Designing a nanobody against a CARD domain-containing protein from Patella caerulea

Target sequence: MQKQSSERIPDEHMAILQPHHDYMLDKIDPEPIVHSMFSKEIFSLDDKEQVLKADNRRNKMVIFLKLLYRSGSNAYPVFYEALENSGYVEMIKLFDDQDKQNRTSEPTFDLK

Starting nanobody sequence: EVQLVESGGGLVQAGGSLRLSCVASGITLSDDFLAWYRQPPGNERDWVATILDDITFYADSVKGRFTVSRDNAKNTLYLQMNSLEPEDTATYYCWDLDSNIWGQGTLVTVSS

All structures and binding outcomes here are computer predictions rather than measurements.

The first step, L97Y, is predicted to reduce affinity. In the binder's CDR3 loop, Leu97 rests against target Leu25, Val62 and Lys66. Tyrosine adds a hydrogen bond to the Val62 backbone but gives up Leu25, suggesting that the larger ring fits this patch less well. The starting design remains the current lead.

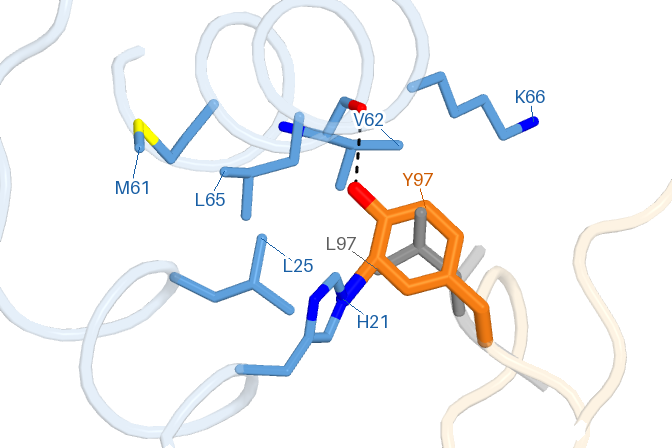
L97Y near target Leu25, Val62 and Lys66, with the old side chain gray, the new one orange and target residues blue. Each close-up shows one of several predicted models, with close polar atoms joined by dashes; the discussion ignores those that don't recur across predictions.

The predicted outcome of F33Y with F57Q is a large loss. Binder Phe33 in CDR1 touches target Met14, Gln18 and Tyr69, while Phe57 in CDR2 lies against target Arg8, Ile9 and Met14. Both mutations add polarity around Met14, but the variant has no reliable pose, and neither can be blamed alone.

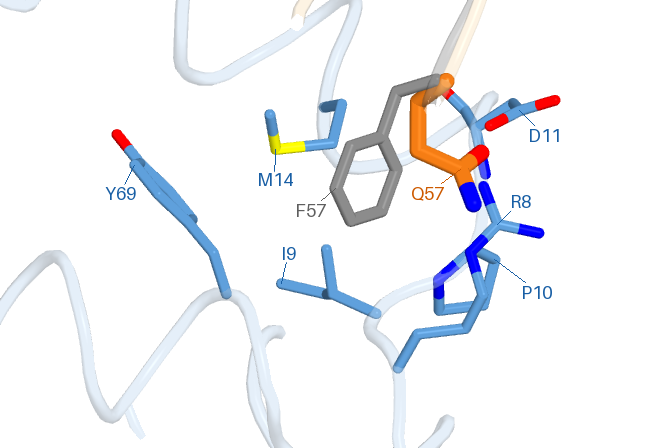
F57Q overlaid on the earlier pose, near target Arg8, Ile9 and Met14.

With L52S in place, predicted binding falls. Leu52 in CDR2 leans on target Arg70, whereas the small, polar serine finds no lasting partner. Contacts around target Gln18 also rearrange. Serine is probably too short to replace the leucine's packing.

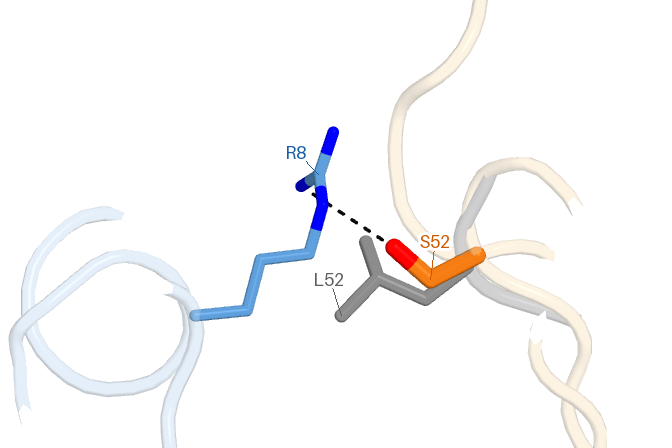
L52S near target Arg8, with the old binder overlaid on the new pose.

Incorporating F57E is expected to reduce affinity sharply. No dependable pose emerges, but a likely cost is putting a negative charge where the ring covered the nonpolar target residues Ile9 and Met14.

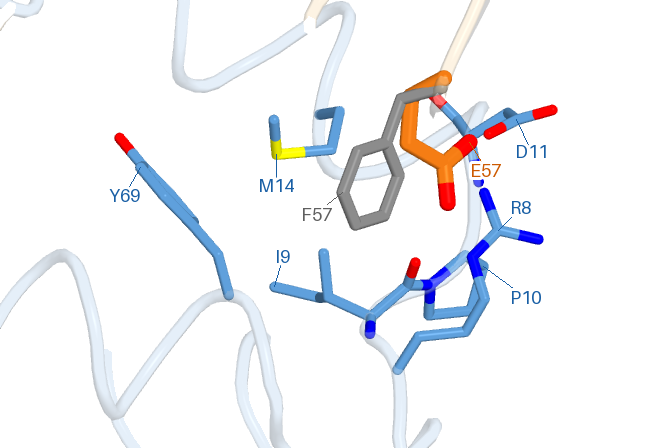
F57E overlaid on the earlier pose, near target Ile9, Asp11 and Met14.

For A35V, the computed result is a loss of binding. Ala35 in CDR1 only grazes target Gln18. The branched valine may crowd its surroundings, though the complex is too uncertain to show this.

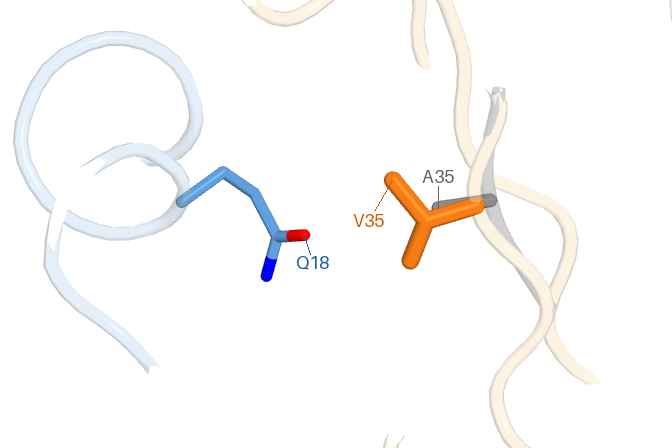
A35V overlaid on the earlier pose, beside target Gln18.

With F33W and D53Y together, modelled binding falls. One mutation enlarges the binder ring that meets target Met14 and Tyr69, and the other removes the CDR2 carboxylate that forms a salt bridge with target Arg70. Either could be costly, and no trustworthy pose shows their new contacts.

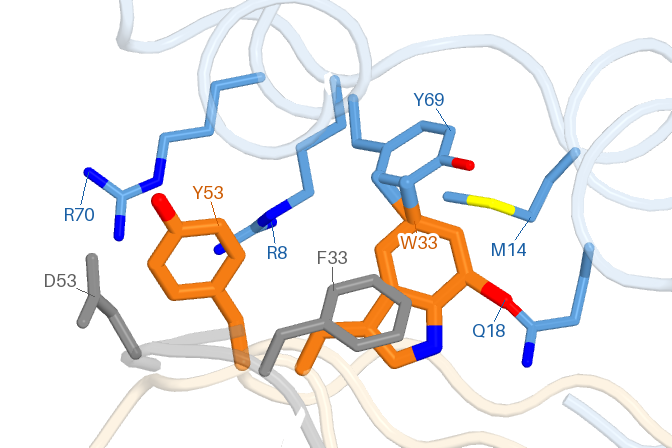
F33W and D53Y near target Met14, Tyr69 and Arg70.

Introducing T50F and Y58R is predicted to weaken binding greatly. In CDR2, Thr50 touches target Met14 and Tyr58 brushes target Asp11. Extra bulk or the new charge could be responsible, but the variant cannot be placed with confidence.

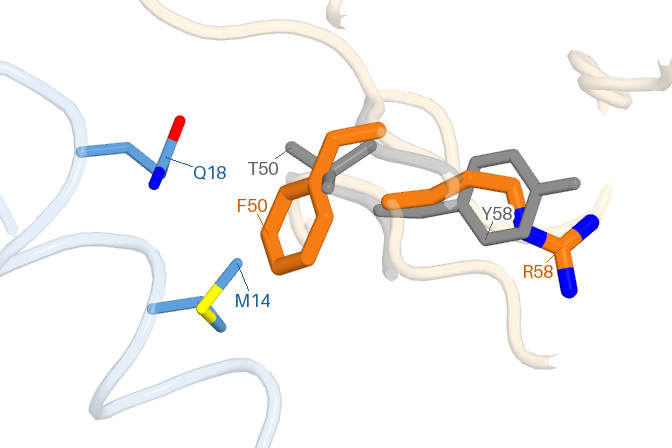
T50F and Y58R overlaid on the earlier pose, with target Met14 and Gln18.

The predicted effect of F57Y is an improvement, making this variant the current lead. Tyrosine keeps the ring's contacts with target Arg8, Ile9 and Met14, reaches Asp11 and hydrogen bonds to the Ile9 backbone. It seems to add a polar anchor without sacrificing packing. Binder Thr50 also trades its contact with target Met14 for a hydrogen bond to Gln18.

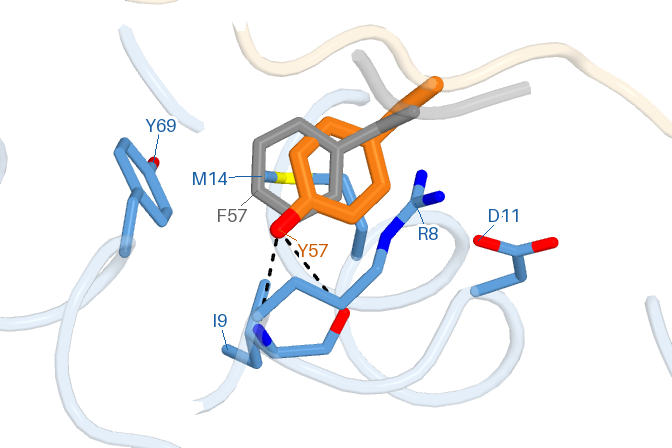
F57Y among target Arg8, Ile9, Asp11 and Met14.

With L52P and Y57G in place, predicted binding falls steeply. In the current lead, Leu52 meets target Tyr69 and Arg70. Proline restricts the backbone there, while glycine removes the whole Tyr57 side chain. Both could reshape CDR2, although no reliable pose confirms it.

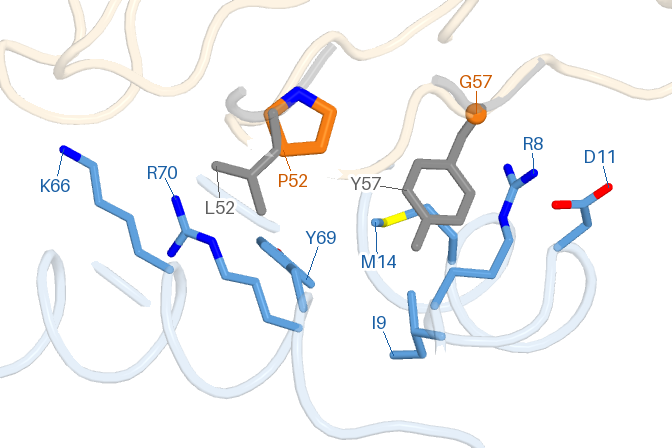
L52P and Y57G overlaid on the earlier pose, near target Met14, Tyr69 and Arg70.

Incorporating L52A is expected to reduce affinity. Alanine loses the contacts with target Tyr69 and Arg70, and binder Phe33 shifts from target Gln18 to Lys66. Since alanine is nonpolar, this step suggests that its shared problem with serine is reach.

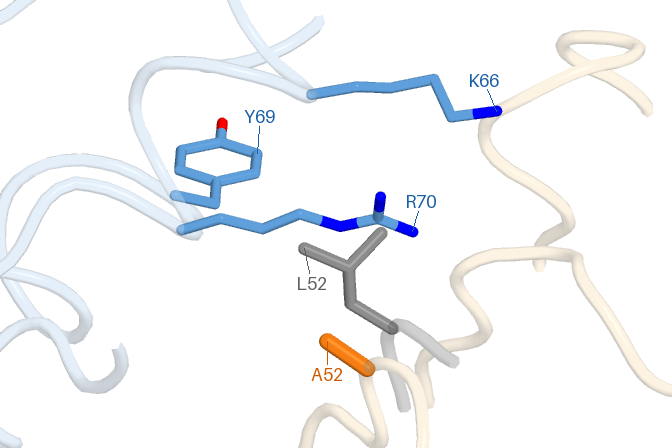
L52A near target Lys66, Tyr69 and Arg70.

The computed outcome of Y57R is a large loss. Arginine keeps much of the tyrosine's packing and forms a salt bridge with target Asp11, but it brings a positive charge close to target Arg8. Binder Tyr37 also loses its hydrogen bond to the target Gln18 backbone. These costs may outweigh the new ion pair.

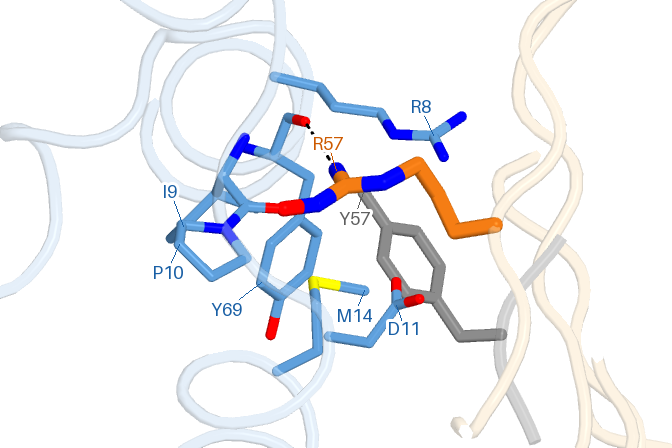
Y57R among target Arg8, Asp11 and Met14.

With Y57T in place, modelled binding drops sharply. Threonine still touches target Asp11 and Met14 but loses Arg8 and Ile9, including the backbone hydrogen bond. Binder Thr50 loses its bond to target Gln18 too. A small polar group appears to cover this patch poorly.

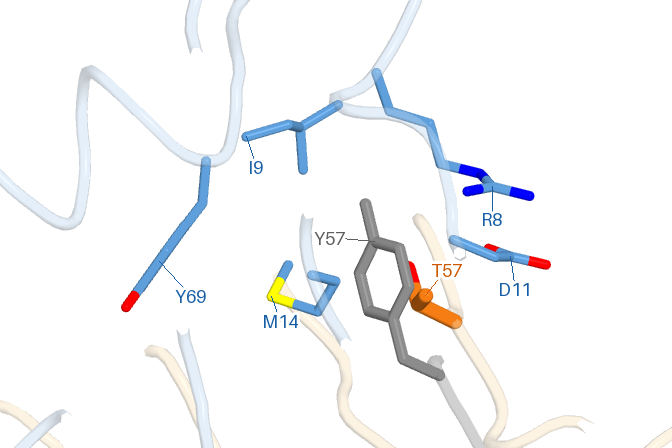
Y57T near target Ile9, Asp11 and Met14.

Combining I55S and N100D is predicted to boost affinity, and both pass into the current lead. In CDR2, Ser55 hydrogen bonds to target Arg8, where isoleucine only packed. In CDR3, Asp100 exchanges the asparagine's contact with target Leu25 for a salt bridge to Arg58. Each gives an arginine a polar partner, but their contributions cannot be separated.

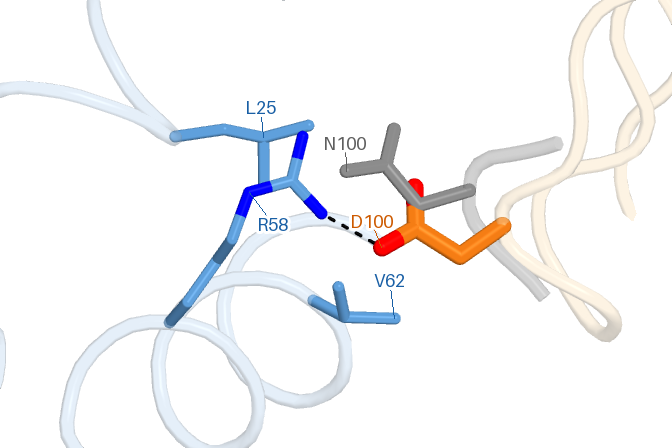
N100D near target Leu25, Arg58 and Val62, with the old binder overlaid on the new pose.

The expected result of T50V with L97G is much weaker binding. Val50 still touches target Gln18 but lacks the hydroxyl that bonded to it. Binder Leu97 now rests on target His21, whereas glycine only skims Val62. Either loss may matter, and a new salt bridge from binder Arg45 to target Asp22 does not compensate.

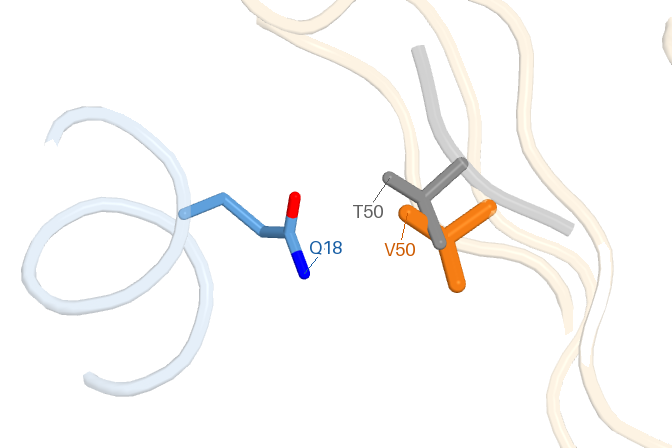
T50V beside target Gln18.

With Y57R tried on the updated current lead, predicted binding again falls steeply. Arginine keeps the packing and backbone bond at target Ile9 but loses Arg8, Asp11 and Met14. That hydrogen bond alone is apparently not enough.

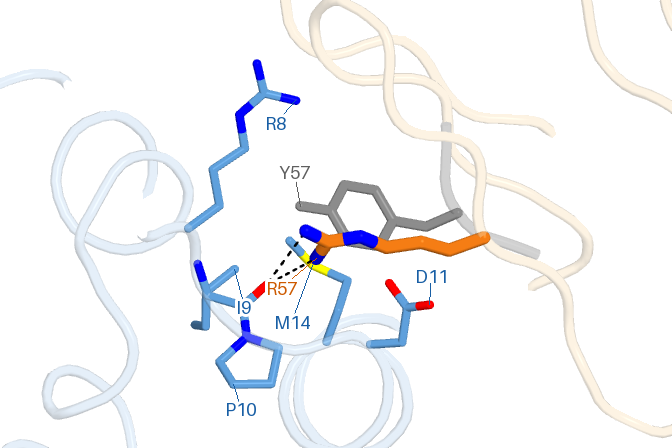
Y57R near target Arg8, Ile9 and Asp11.

Incorporating S30E and Y57V is predicted to raise affinity, and both join the current lead. Position 30 in CDR1 has no stable target contact before or after. Val57 keeps only target Asp11 and Met14, as threonine did, so its nonpolar character may matter, though S30E and the changed background cloud that comparison. Elsewhere, binder Leu52 moves onto target Arg8, and target Arg70 exchanges binder Asp53 for Asp98 and the Asp31 backbone.

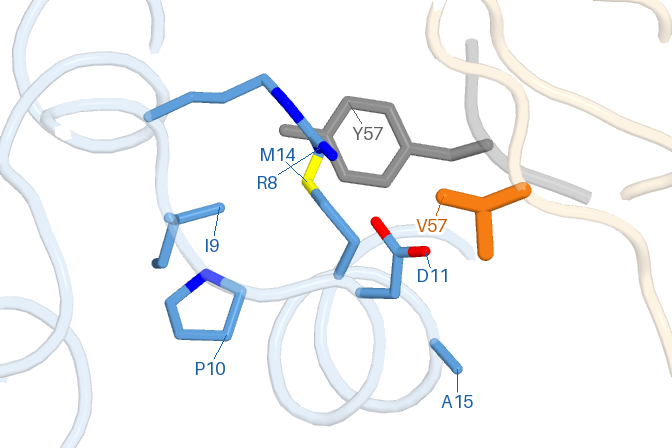
Y57V near target Asp11, Met14 and Ala15.

The modelled outcome of L97N with D98Y is a large loss. Asn97 hydrogen bonds to target His21 in place of the leucine's packing. Tyr98 stays against target Lys66 but cannot keep the aspartate's salt bridge to Arg70, which returns to binder Asp53. Lost packing and lost charge may both contribute.

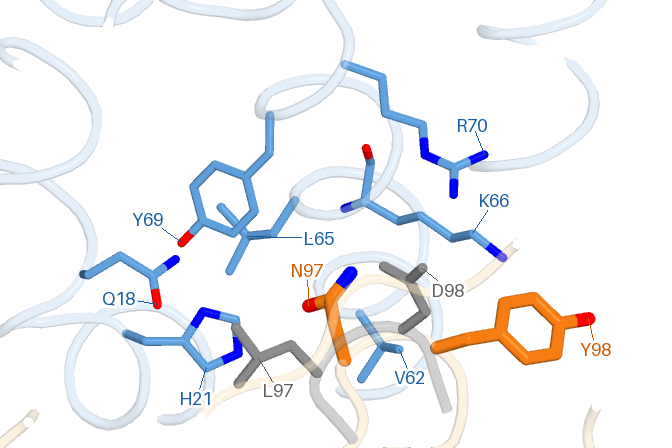
L97N and D98Y near target His21, Lys66 and Arg70.

With D32N and D100G in place, computed binding falls sharply. Binder Asp32 only grazes target Arg70, and asparagine makes no lasting contact. Gly100 gives up the salt bridge to target Arg58 and the packing on Val62. That looks like the greater cost, though this step does not isolate it.

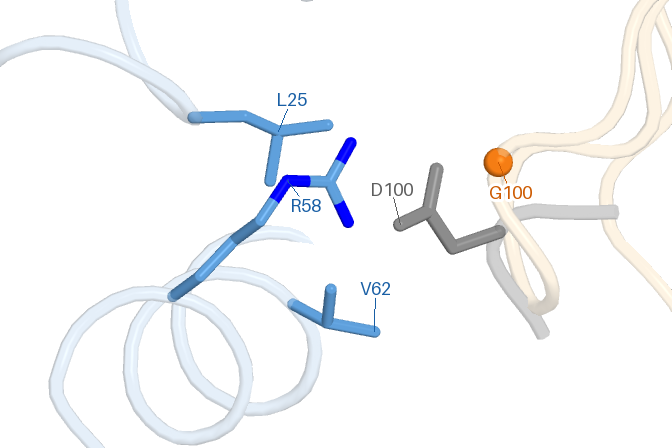
D100G near target Leu25, Arg58 and Val62.

Incorporating L52M is expected to boost affinity, and the mutation is kept. Leucine touches only target Arg8, while the longer, flexible methionine also reaches Met14. The added nonpolar contact plausibly outweighs the loss of the hydrogen bond between binder Ser55 and target Arg8.

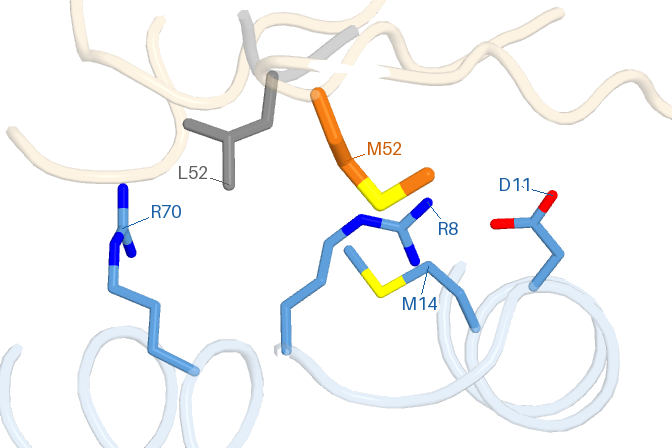
L52M near target Arg8 and Met14.

The best design overall carries S30E, L52M, I55S, Y57V and N100D. It is predicted to bind far better than the starting nanobody, with a confidently modelled interface.

Final sequence: EVQLVESGGGLVQAGGSLRLSCVASGITLEDDFLAWYRQPPGNERDWVATIMDDSTVYADSVKGRFTVSRDNAKNTLYLQMNSLEPEDTATYYCWDLDSDIWGQGTLVTVSS

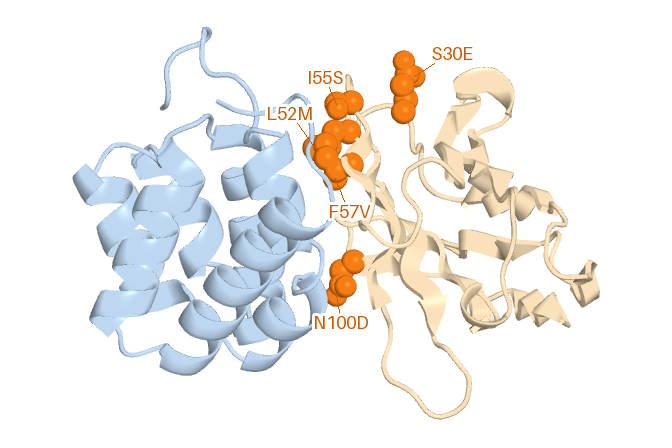
The final complex, with the target pale blue, the binder pale orange and the side chains that differ from the start as orange spheres.

The predictions favor nonpolar cover around target Met14, supplied by binder Phe33, Met52 and Val57. Position 52 does best with a long hydrophobic side chain and worse with serine or alanine. Position 57 suits tyrosine, or valine as tested alongside S30E, while glutamate, arginine and threonine fare much worse.

They also favor polar partners for the target's charged residues. Binder Asp54, Asp98 and Asp100 pair with target Arg8, Arg70 and Arg58 respectively, and binder Ser55 hydrogen bonds to target Asp11. Binder Tyr37 and Thr50 hydrogen bond to target Gln18, while binder Trp95 and Leu97 cover target His21. Tyrosine at binder position 97 and valine at 35 are best avoided. Replacing Phe33, Thr50, Asp98 or Asp100 also looks risky, although that evidence comes only from paired mutations.